# Designing a nanobody against a nuclear transport factor 2 family protein

Target, a nuclear transport factor 2 family protein from Actinomycetota (possibly one domain of it): MAKEHPNVMIAREGFEAFEKGDMGWMDEHLSDDVVWHVGGNSKWAGAYEGKAKVLDMFVRQTQAMGSSPDVDIHDILGNDEHVVTLGTARATGPDGSSAEWKYVQVFHIKDGKAVEVWGMAENDAAVDPFLDRLPG

Starting nanobody: QVQLQESGGGLVQAGGSLRLSCAASGRTSSISIMAWFRQTPGKEREFVAAIVWDGGIPLYADSVKGRLTISRGNAKNTVSLQMNVLKPDDTAVYYCAAFVEDDGRLSKYWGQGTQVTVSS

The site is largely helical and centres on target stretches K20–E28 and A52–Q63. Hydrophobic M23, L55, F58 and V59 lie among charged and polar residues, including D27, D56, R60 and Q63. The nanobody meets this surface with all three CDR loops and part of its framework. Numbering is sequential along each chain and follows no antibody scheme.

All structures are predicted, and outcomes reflect a model's score for each interface rather than measurements.

## Step 1: I33M and L59D

Binder I33 in CDR1, which touches target M23 and L55, becomes methionine. L59 in CDR2, which rests against target F58, V59 and T62, becomes aspartate. The pair is inferior by the score and is dropped. No reliable binding pose emerges. A charge facing a hydrophobic patch is a plausible cause, though I33M may contribute.

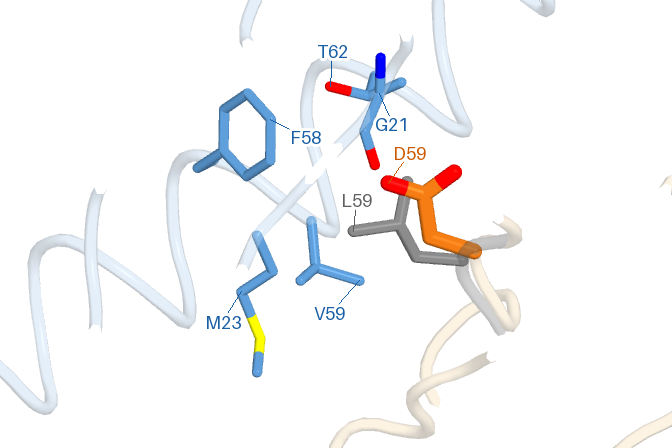
L59D beside target F58, V59 and T62, with the old side chain gray, the new one orange and target residues blue. These views use one predicted model apiece and draw its polar contacts as dashes; the discussion ignores those that don't recur across predictions.

## Step 2: S32R and K108D

S32R changes a CDR1 residue with no consistent target contact, while K108D reverses the charge of a CDR3 lysine salt-bridged to target D27. By the score, the starting design remains superior. The variant cannot be placed with confidence. Repulsion between the two aspartates could explain this, but neither mutation is tested alone.

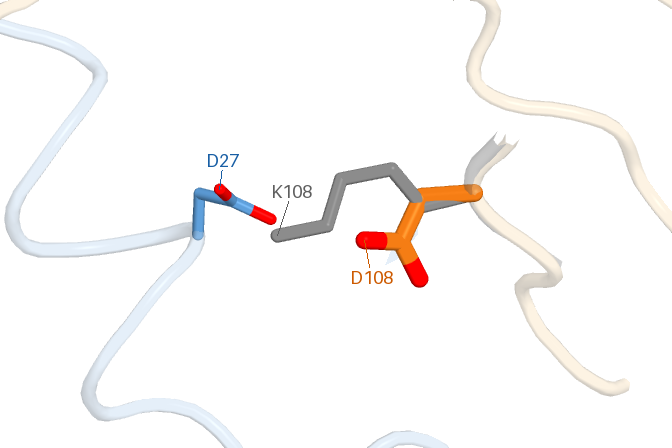
K108D beside target D27.

## Step 3: I33V and A50N

I33V shortens the side chain lying against target M23 and L55. A50N puts an amide in CDR2, where alanine only grazes target M23. The score marks the result as inferior, and neither mutation is kept. Its pose is uncertain, perhaps because valine offers less packing surface or asparagine fits poorly beside methionine.

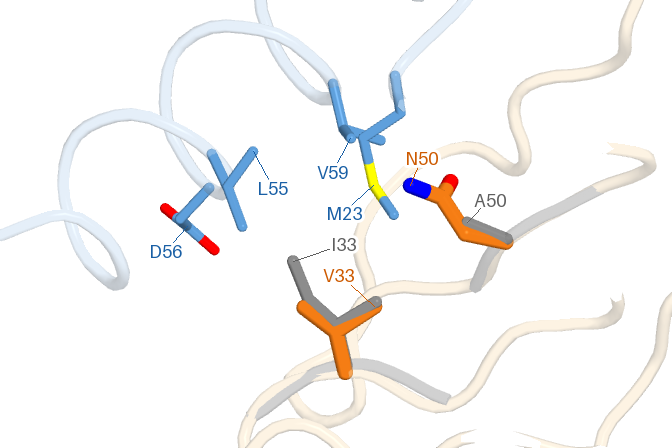
I33V and A50N with target M23, L55, D56 and V59.

## Step 4: F99Y

F99Y adds a hydroxyl to the CDR3 ring that contacts target M23 and D27. Superior by the score, this becomes the best design so far. The tyrosine keeps both contacts, reaches target L55 and hydrogen-bonds to D27. It probably suits this boundary by offering a ring to the hydrophobic residues and a donor to the carboxylate.

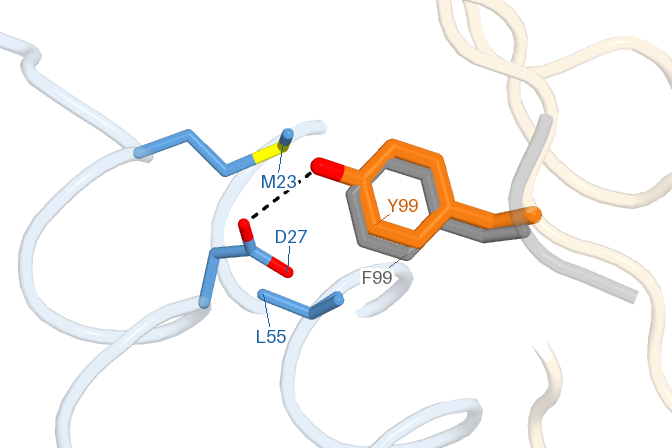
F99Y with target M23, D27 and L55.

## Step 5: L59W

Binder L59, now nestled among target G21, F58, V59 and T62, becomes tryptophan. The variant is far inferior by the score, so leucine stays. The model finds no convincing pose, and the bulky indole may be too large for the space leucine fills.

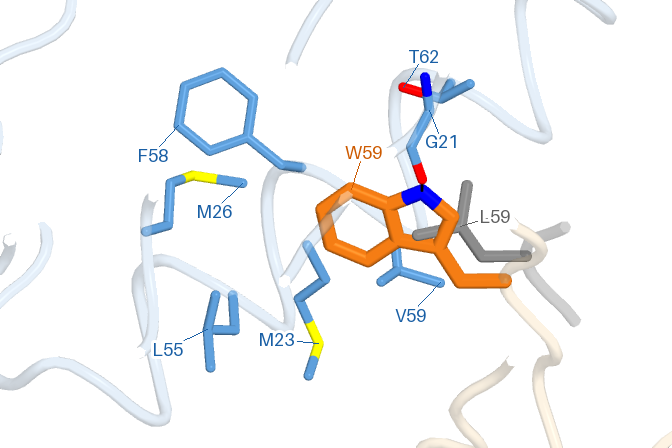
L59W amid target G21, F58, V59 and T62.

## Step 6: I57L

I57L moves the branch point of a CDR2 side chain that lies against target R60 and Q63. It scores as inferior to the best design so far and is discarded. Its contacts cannot be read reliably. Since size and hydrophobicity hardly change, shape or backbone preference may matter here.

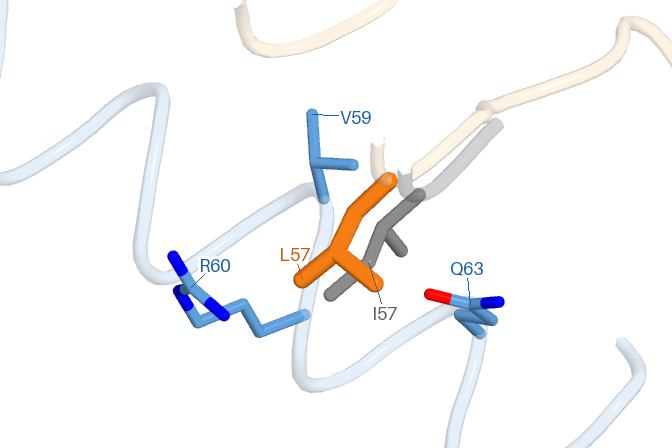
I57L near target V59, R60 and Q63.

## Step 7: I57Q

The same isoleucine, beside target R60 and Q63, becomes glutamine. The score rates this far inferior, and I57 remains. No dependable pose shows whether the amide finds a partner. Like leucine, glutamine carries its bulk farther from the backbone, which may fit poorly here.

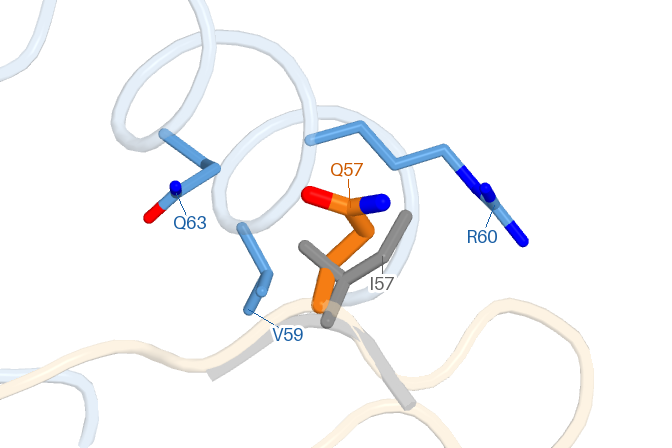
I57Q near target V59, R60 and Q63.

## Step 8: Y99R

Arginine replaces binder Y99, which touches target M23 and L55 and hydrogen-bonds to D27. The tyrosine design is far superior by the score and is retained. The variant has no clear pose. Although arginine could in principle pair with D27, it probably cannot replace the ring's packing.

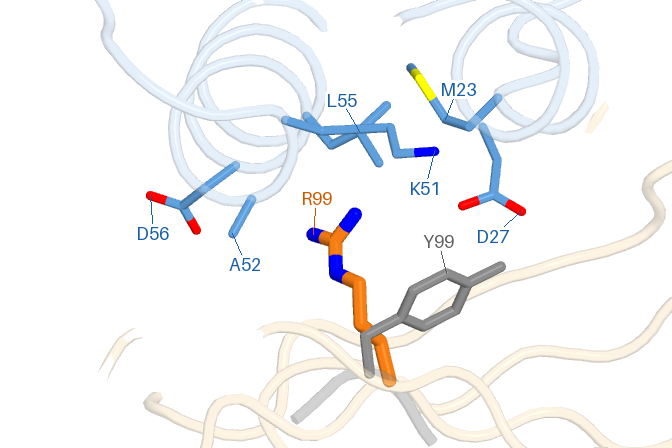
Y99R with target M23, D27 and L55.

## Step 9: V52T and L106R

V52T introduces a hydroxyl in CDR2, where valine contacts target D56 and V59. L106R puts a charge in CDR3, where leucine touches target K51 and A52. Together they prove far superior by the score, and both are carried forward.

Binder T52 now lies against target V59 and R60, while R106 has no lasting contact. Binder I33 gains target D56 and V59, and framework F37 gains target M23. Three interactions disappear: binder D54's salt bridge to target R60, binder D62's backbone hydrogen bond to target K20, and binder E101's contact with target A52. These scattered changes suggest that the nanobody settles differently on the hydrophobic patch, but neither mutation can be credited alone.

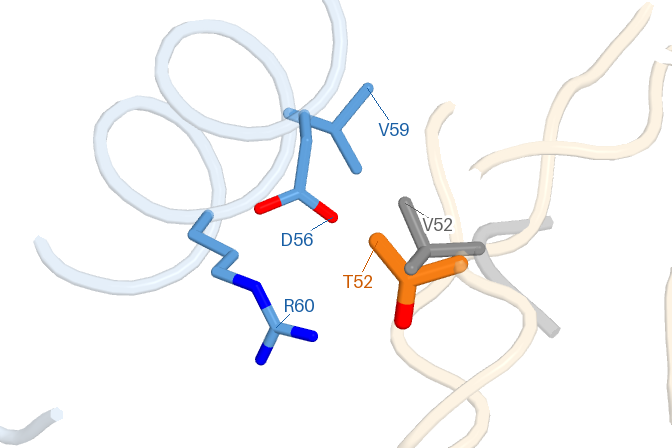
V52T beside target D56, V59 and R60.

## Step 10: I57S and P58A

I57S shrinks the side chain against target R60 and Q63, and P58A replaces a CDR2 proline that only brushes target V59 and Q63. The combination is superior by the score and becomes the best design so far.

Binder S57 touches target V59, R60 and Q63, and the backbones of binder G56 and A58 hydrogen-bond to Q63. Binder D54 trades its backbone hydrogen bond to target R60 for a salt bridge, and binder S32 gains a hydrogen bond to target D56. A smaller side chain, a less constrained backbone or both may let the loop fit the helix more closely.

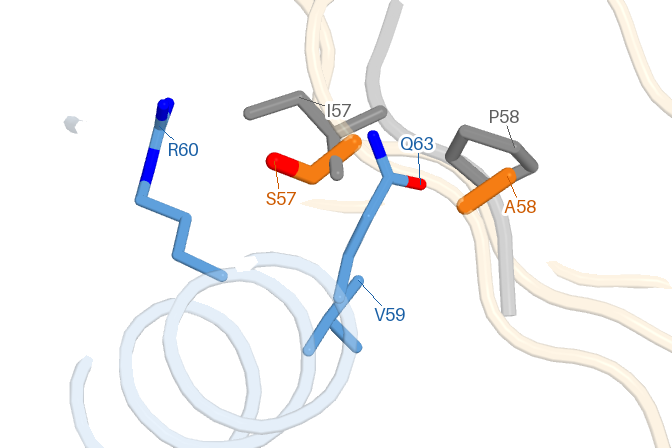
I57S and P58A with target V59, R60 and Q63.

## Step 11: I33V and D54L

I33V trims the side chain touching target L55, D56 and V59, while D54L removes the CDR2 charge paired with target R60. The score is essentially unchanged, and the mutations are not adopted.

Binder V33 keeps target L55 and D56 but loses V59, and L54 makes no consistent contact. The hydrogen bonds from binder S32 and G56 vanish. Binder S57 loses target V59 but hydrogen-bonds to Q63, and binder T52 gains target D56. Gains may offset losses, and the salt bridge appears dispensable in this setting.

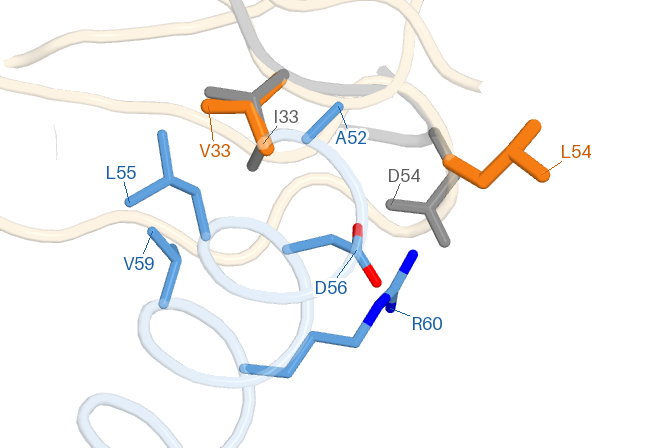
I33V and D54L with target L55, D56, V59 and R60.

## Step 12: S32R and T52V

S32R replaces the serine now hydrogen-bonded to target D56. T52V restores valine where threonine meets target V59 and R60. Far inferior by the score, the pair is rejected. It yields no trustworthy pose. Arginine may crowd CDR1, or the threonine hydroxyl may matter, but the two effects cannot be separated.

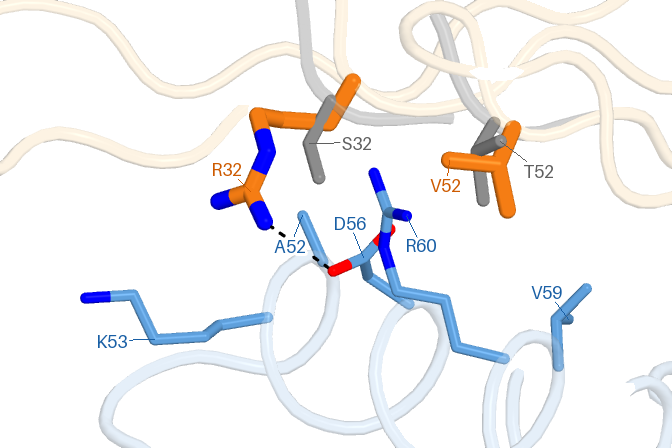
S32R and T52V near target D56, V59 and R60.

## Step 13: L59F and Y99W

L59F enlarges the residue against target G21, F58, V59 and T62. Y99W enlarges the ring that touches target M23, A52 and L55 and hydrogen-bonds to D27. The best design so far stays, being far superior by the score. The variant's placement is unresolved. Crowding at either position, or loss of the tyrosine hydroxyl, could be responsible.

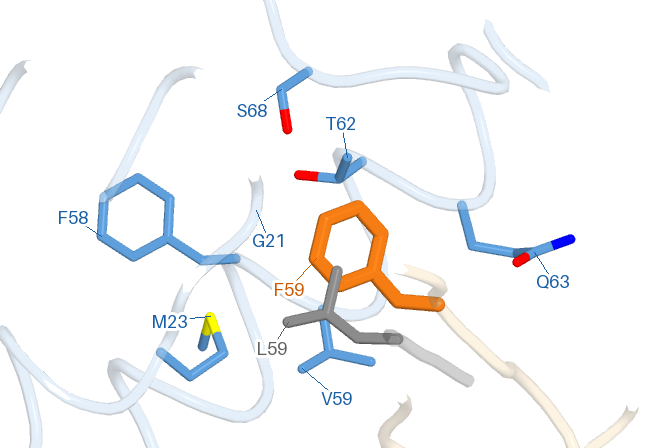
L59F amid target G21, F58, V59 and T62.

## Step 14: Y99V

Valine replaces binder Y99 at its contact with target M23, D27, A52 and L55. This comes out far inferior by the score and is set aside. No firm pose is predicted. Valine has no hydroxyl for D27 and is probably too short to cover the same surface.

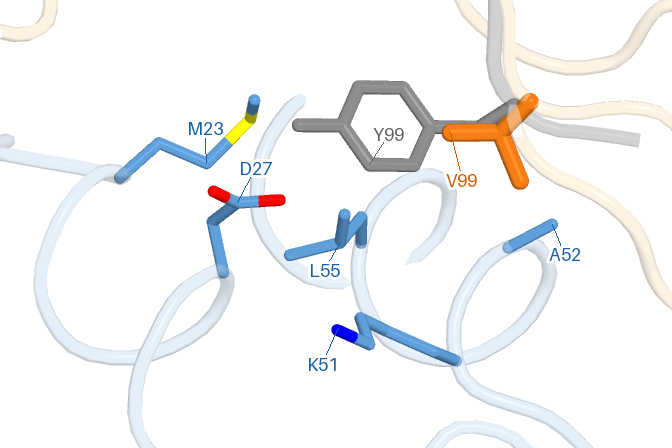
Y99V with target M23, D27, A52 and L55.

## Step 15: S57T and Y99P

S57T adds a methyl group beside target V59, R60 and Q63. Y99P removes the aromatic side chain spanning target M23, D27, A52 and L55. By the score the result is far inferior, and neither mutation is kept. Its contacts are uncertain. Losing tyrosine is a likely cause, given the other replacements at 99, and proline may also distort CDR3. The effect of S57T alone is unknown.

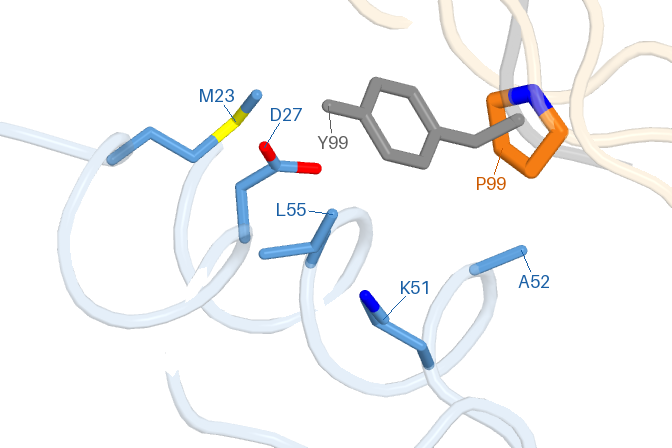
Y99P with target M23, D27, A52 and L55.

## The resulting design

The best design overall comes from step 10 and carries V52T, I57S, P58A, F99Y and L106R. It is far superior to the start by the score, and its interface is predicted with confidence.

Final sequence: QVQLQESGGGLVQAGGSLRLSCAASGRTSSISIMAWFRQTPGKEREFVAAITWDGGSALYADSVKGRLTISRGNAKNTVSLQMNVLKPDDTAVYYCAAYVEDDGRRSKYWGQGTQVTVSS

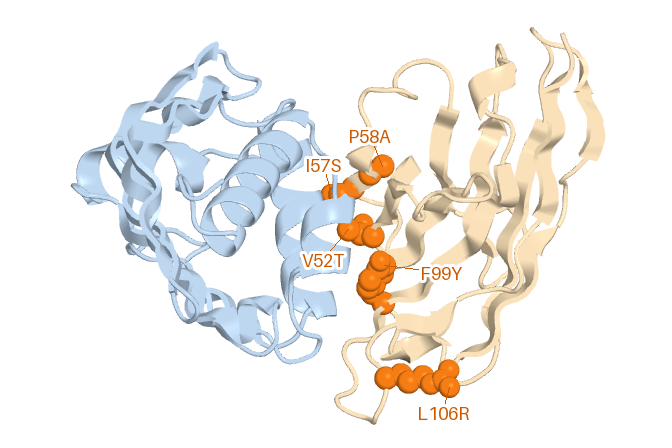
The final complex, with the target pale blue, the binder pale orange and side chains that differ from the start as orange spheres.

## What this target wants from a binder

The predictions favor closely fitted hydrophobic contacts bordered by hydrogen bonds. The clearest preference is tyrosine at binder position 99, covering target M23, A52 and L55 while bonding to D27. Leucine is favored at 59, against target G21, F58, V59 and T62. Binder I33 adds packing on target L55 and V59, and binder F37, F47 and A50 meet target M23.

In CDR2, the predictions favor small S57 and A58 as a pair, with backbone hydrogen bonds to target Q63. Threonine at 52 is favored together with R106, although that arginine has no steady contact. Among the polar partners, binder K108 pairs with target D27, binder S32 with target D56, and the apparently replaceable binder D54 with target R60. Binder S107 also hydrogen-bonds to target D32. Framework E44 sits near the like-charged target E28, a possible weakness that remains untested.

For predicted binding, avoid replacing Y99, putting tryptophan at 59, or using leucine or glutamine at 57. Aspartate or phenylalanine at 59, aspartate at 108, arginine at 32, methionine at 33 and asparagine at 50 also look unfavorable, though that evidence comes only from paired mutations.